Designing a minibinder for a Bacillota RNA-binding protein

The binder covers a surface of helices and loops on an RNA-binding protein from Bacillota, possibly a single domain of it. Lysines and arginines mingle there with acidic, small polar and hydrophobic residues. All structures and binding outcomes here are computed predictions, and none comes from an assay.

Target sequence: MGGRPGPLTTVRLREEPITLGQLLKLAGLVSTGGAAKELLQRGVVQVDGQVETRRGRKLVRGQEVDVEGRRIRLE

Starting binder, 77 residues: DNVLFEFEGKRPVSEKELLRMGKALKKALEKIYPGYKVQLDYPNSPPVYAPKENAIFIDIELDKKGRVHILIERDDQ

This is the structural model for those sequences.
Amino acid sequence: MGGRPGPLTTVRLREEPITLGQLLKLAGLVSTGGAAKELLQRGVVQVDGQVETRRGRKLVRGQEVDVEGRRIRLE
Amino acid sequence: DNVLFEFEGKRPVSEKELLRMGKALKKALEKIYPGYKVQLDYPNSPPVYAPKENAIFIDIELDKKGRVHILIERDDQ
């Protein structure tokens, strides 16, 4: 933990913004929007260090999403 | 809550039927909500990016038994 962040994956966006639910699909962590909603409701997803439960949260390049220690940076 | 509609089917349908249902819903909602950009999200579709306009998102999927689940949400800007 101290100074050793989890694995980082970069996702390149073709457009901004993307919703959090669509990002989770794009990153391969869920296959459907319903699955994304269920995952988010468990409270294990953070956007820039803050827990986010809304599937519709809008994201832009430069933000970082953390899912159970798996970090996804948007470019 | 922004949910306009949620539906769970009782019998299995094919992926082709699922897509036909989604496209029909998109067309219908475009007529009902002419100021909204209606976005359809289905299994293995290209990513749906959030528009800057008011939007309606249609999420359609099949559960493990092949039964349809539809979630429609409105996202006002």

Every change is in the binder. Each variant is built from the best design so far and compared with it.

1. What happens when the starting binder takes N44K and A50S in loops, with F57Y in strand 3? The variant is predicted to improve binding. S50 keeps alanine's backbone hydrogen bond and packing with target P17 but stops packing against target K58. Neither K44 nor Y57 has a lasting contact. Elsewhere, binder D41 gains packing on target T32 and a hydrogen bond to the G33 backbone, while the backbone of binder S45 bonds to target K25. The benefit may lie in these indirect gains. All three changes carry forward.

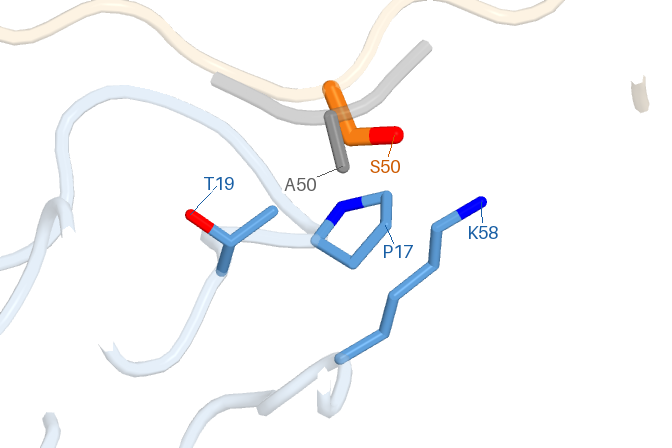
A50S near target P17, T19 and K58, with the old side chain gray, the new one orange and target residues blue. Throughout, dashed lines are the polar contacts of just the one model drawn; the discussion ignores those that don't recur across predictions.

2. How does the binder fare with D41N, V48N and E73M? Together they are expected to reduce affinity sharply, and no reliable complex emerges. D41, in strand 2, had salt-bridged to target K25 and hydrogen-bonded to Q22 and G33. Loop residue V48 lay against target Q22, and E73, in strand 4, paired with target R55. Removing two carboxylates that face positive charges is a plausible cause.

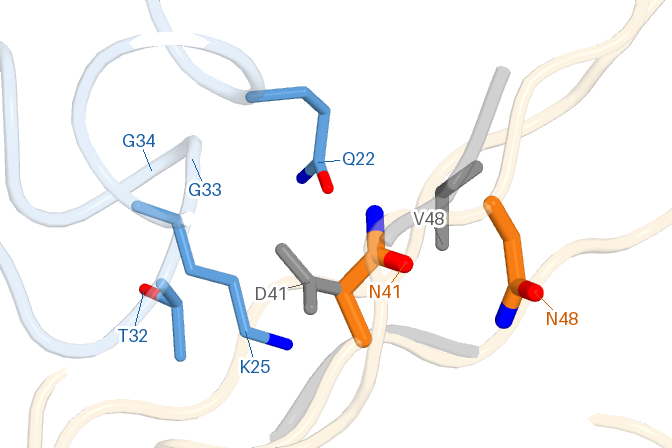
D41N and V48N overlaid on the earlier pose, near target Q22, K25, T32 and G33.

3. What do E6D in strand 1 and E61Q in strand 3 do? The pair is predicted to be highly damaging, leaving the binder's placement uncertain. E6 had formed a salt bridge with target K37, which a shorter aspartate may struggle to reach. E61 had hydrogen-bonded to target S31 and packed against A35. Glutamine keeps its length but lacks its charge. Either change could be responsible.

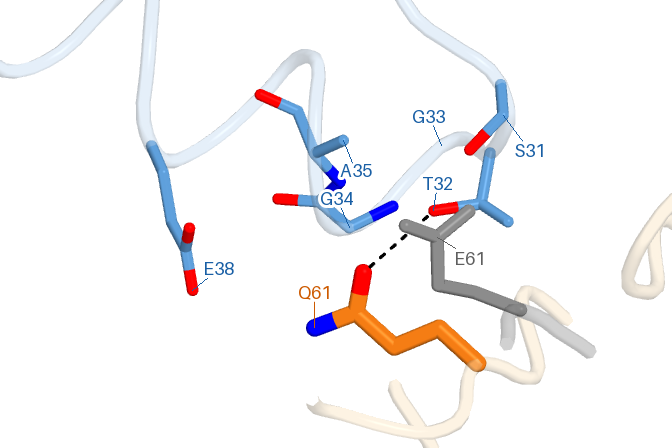
E61Q beside target S31, T32, A35 and E38.

4. What comes of R11I in a loop and K37S in strand 2? These changes are predicted to boost binding, and both are kept. Neither position holds a steady contact before or after. Binder D41, Y57 and E73 gain packing against target K25, R55 and K37 respectively, while binder E61 leaves target A35 and binder D75 loses its salt bridge to target K58. Shedding two positive charges might suit this basic surface, but the contacts offer no direct explanation.

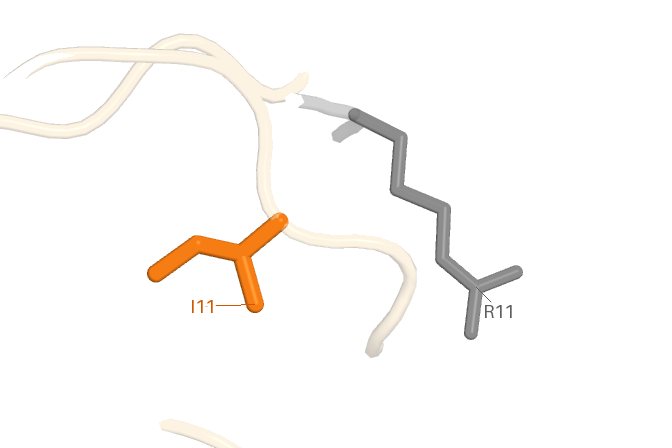
R11I with the old binder overlaid on the new pose, and no target residue near enough to draw.

5. Where do the loop changes P51L and E53M lead, alongside V68A in strand 4? Binding is predicted to diminish greatly. P51 had grazed target T19 and K58, and E53 had grazed K58, but none of the new residues makes a lasting contact. The binder shifts, losing E73's packing on target K37 and a salt bridge from D75 to target R54. The old contacts at the changed positions seem too slight to explain this.

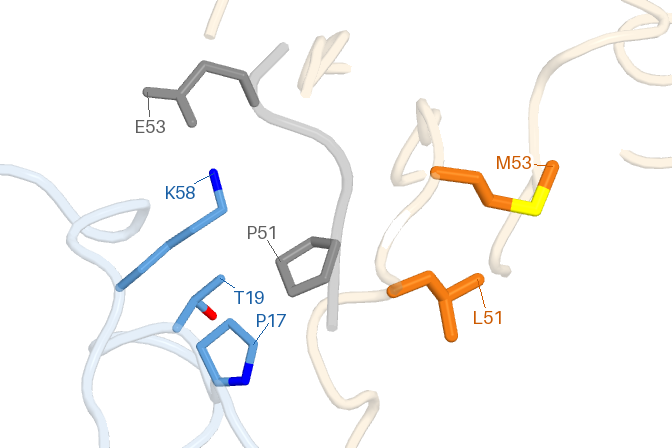
P51L and E53M near target P17, T19 and K58.

6. And if P51L and V68A come with Q39T, in strand 2? This combination is expected to enhance affinity and becomes the best design so far. T39 gives up glutamine's faint contact with target Q22, L51 only brushes target E15, and A68 stays off the interface. These contacts do not explain the gain, but the contrast with variant 5 shows that the effect of P51L and V68A cannot be judged apart from their companions.

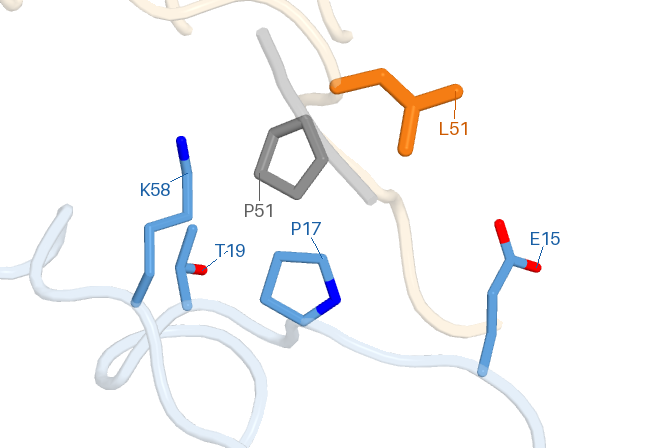
P51L near target E15, P17, T19 and K58.

7. What is the effect of D41E, S50K and D75I? The set is predicted to impair binding severely, and no dependable pose is found. Glutamate keeps D41's charge, but its extra carbon may disturb a close fit among target Q22, K25, T32 and G33. K50 puts a positive charge where serine had skimmed target T19 and K58. I75, in strand 4, cannot reproduce aspartate's salt bridge with target R54.

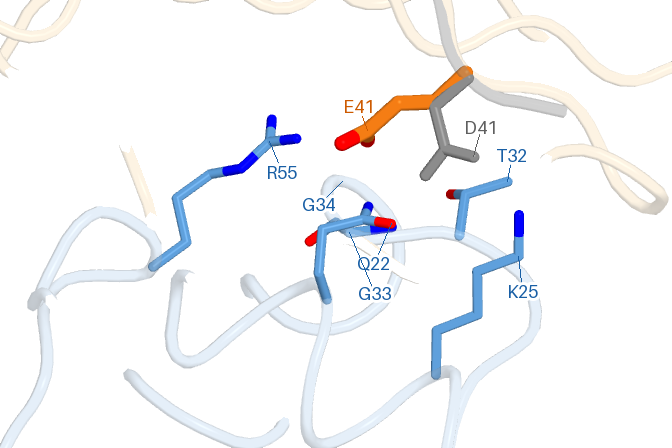
D41E overlaid on the earlier pose, among target Q22, K25, T32, G33 and R55.

8. How does the design respond to S45E and Y49I in a loop, plus E61Y? A steep reduction in affinity is expected, with no settled binding position. S45 had hydrogen-bonded to target K25 through both backbone and side chain. Y49 had rested on target E15 and I18, which branched isoleucine may cover less well than a flat ring. Tyrosine at 61 brings bulk where glutamate had bonded to target S31 and packed against T32.

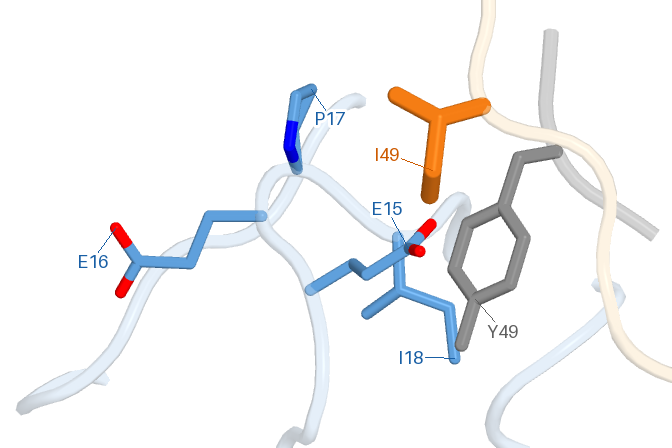
Y49I beside target E15, E16, P17 and I18.

9. What about exchanging aromatic rings, with Y49W and Y57H? This is predicted to be very damaging. Yet W49 still lies against target E15 and I18, and H57 still lies against target R55. The only contact lost is binder D75's salt bridge with target R54. The contacts leave the size of the drop largely unexplained, so keeping the same neighbors is no guarantee of an equally good fit.

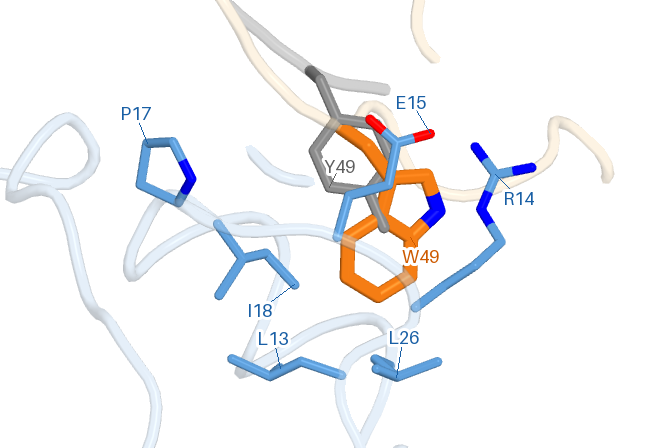
Y49W among target L13, R14, E15, P17, I18 and L26.

10. What follows from E61K with L71I, in strand 4? The variant is predicted to diminish binding substantially. K61 loses glutamate's hydrogen bond to target S31 and its packing on T32, and I71 loses leucine's contact with target G34. Binder D59 also lets go of G34, and binder V48 stops packing against target Q22. The charge reversal, the altered branching or both appear to loosen the hold on the start of this target helix.

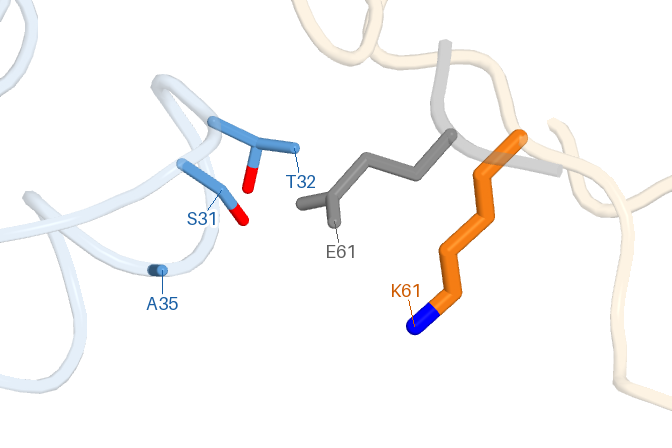
E61K near target S31, T32 and A35.

11. How do E8R in strand 1 and the loop changes E53M and N54P turn out? They are predicted to be advantageous, and all three carry forward. R8 forms a salt bridge with target E38, where glutamate had no steady partner. M53 packs against target G56 and K58, having barely reached K58 as glutamate, while P54 has no lasting contact. Binder Y49 spreads onto target L13 and R14, and binder S50 hydrogen-bonds to the target E16 backbone. Charge pairing and broader packing probably help, although E53M was also part of the unfavorable variant 5, so its value may depend on context.

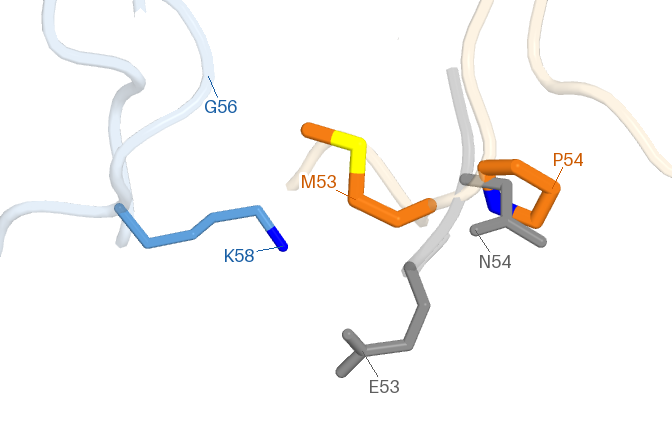
E53M and N54P near target G56 and K58.

12. What happens with R8Y, V48Q and D59N? Binding is predicted to be heavily impaired. Y8 offers target E38 a hydrogen bond in place of a salt bridge. N59, in strand 3, keeps aspartate's backbone hydrogen bond and packing with target G34 but loses the salt bridge to R55. Q48 preserves valine's contacts with target Q22. Binder M53 and Q77 also slip off target G56 and R54 respectively. Neutral polar groups seem poor substitutes for the two charge pairs.

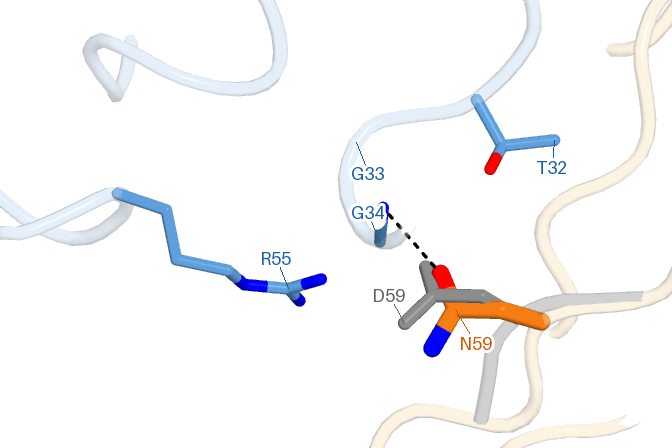
D59N beside target T32, G33, G34 and R55.

13. How does the combination of Y49F, E61D and E73K perform? It is expected to reduce affinity greatly and yields no trustworthy complex. F49 removes the hydroxyl from a ring that covered target L13, R14, E15 and I18. D61 shortens the side chain that reached target S31. K73 replaces the acidic partner of target R55 with a like charge, so repulsion is a likely contributor, though the subtler changes may also matter.

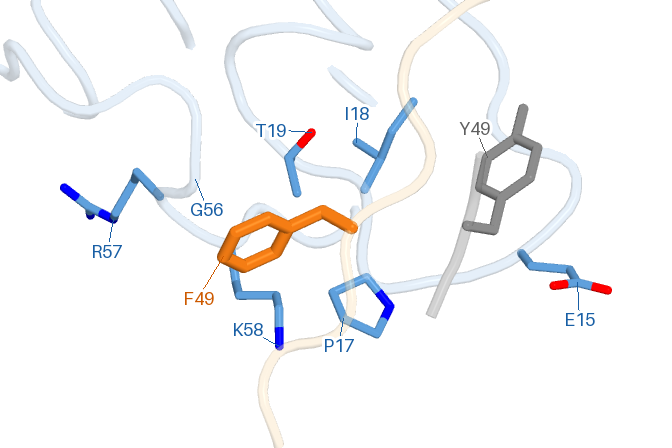
Y49F overlaid on the earlier pose, near target E15, P17, I18 and T19.

14. What results from P43K, Y57E and E61M? The predictions show strongly diminished binding and no convincing pose. Loop residue P43 had nestled against target S31 and T32, and lysine lacks its compact, rigid ring. E57 removes the aromatic face that lay on target R55, and the added negative charge does not rescue the variant. Methionine at 61 is poorly suited to accepting the hydrogen bond from target S31.

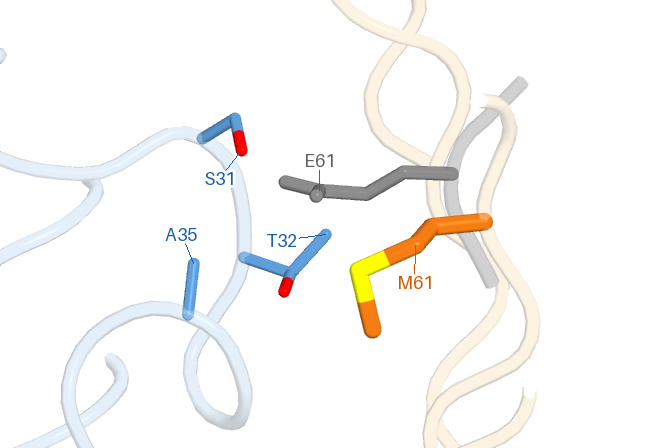
E61M overlaid on the earlier pose, near target S31, T32 and A35.

15. Where do Y42Q, E61S and Q77E leave the design? They are predicted to impair binding badly. Q42, in a loop, retains the backbone hydrogen bond to target K25. The short S61 loses target S31 and only skims T32. At the binder's tail, E77 trades packing on target R54 for a backbone hydrogen bond to K58. Binder P43, Y49 and S50 also lose contacts with target S31, L13 and E16 respectively, suggesting that the loosening spreads along the loop.

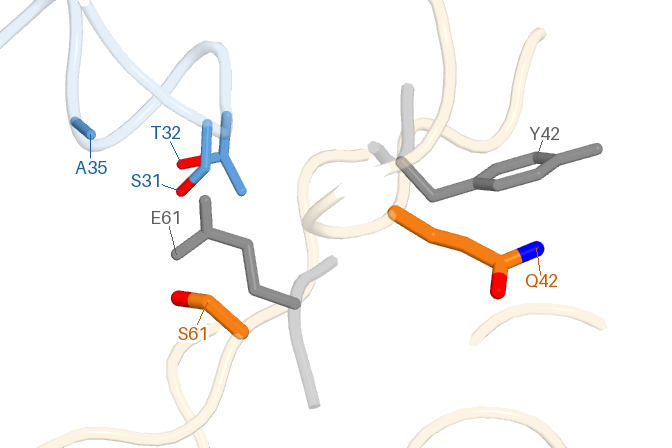
Y42Q and E61S, with target S31, T32 and A35.

16. What do P43I, L51Q and E73A bring? A large reduction in affinity is expected. I43 only grazes target K25, S31 and T32, where proline had packed against the latter two. L51 had come to rest on target T19, with a backbone hydrogen bond to K58, whereas glutamine merely brushes K58. A73 cannot form the salt bridge with target R55. The binder shifts and its Q77 leaves target R54, probably because several supports weaken at once.

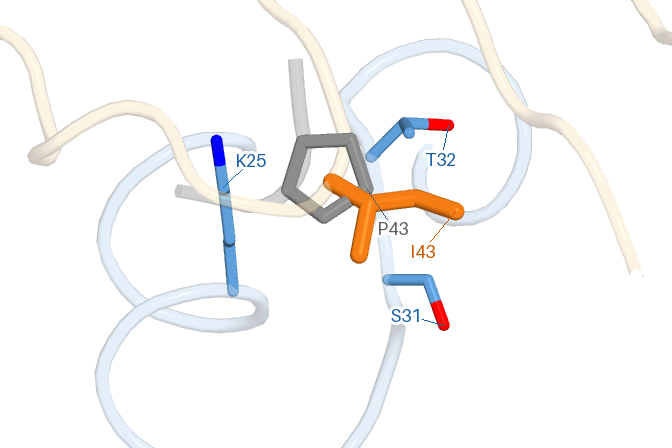
P43I near target K25, S31 and T32.

The best design overall is variant 11. It has a confidently modelled interface and is predicted to bind far better than the start, carrying E8R, R11I, K37S, Q39T, N44K, A50S, P51L, E53M, N54P, F57Y and V68A.

Final binder: DNVLFEFRGKIPVSEKELLRMGKALKKALEKIYPGYSVTLDYPKSPPVYSLKMPAIYIDIELDKKGRAHILIERDDQ

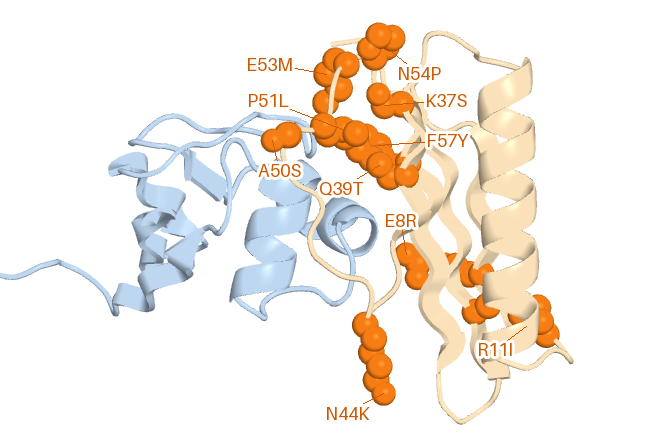
The final complex, with the target pale blue, the binder pale orange and side chains that differ from the start as orange spheres.

What does this target want from a binder? Since changes always came in groups, preferences at single positions are inferences. The predictions favor acidic side chains on the binder's strands: D41 for target K25, Q22 and G33, D59 and E73 for target R55, and E61 for target S31 and T32. A positive R8 complements target E38, while Y57 and L71 supply packing against target R55 and G34.

They also favor a binder loop that follows the surface closely. Compact P43 meets target S31 and T32, S45 bonds to K25, and P47 and V48 rest on L26 and Q22. Binder Y49 covers target L13, R14, E15 and I18, binder S50 bonds to the backbone of target E16 and P17, and the hydrophobic L51 and M53 reach target T19, G56 and K58.

The predictions argue against neutralizing or reversing the paired charges, altering the length of D41 or E61, and replacing P43 or Y49. Every variant that did so is predicted to bind far worse, even when the substitution looked conservative.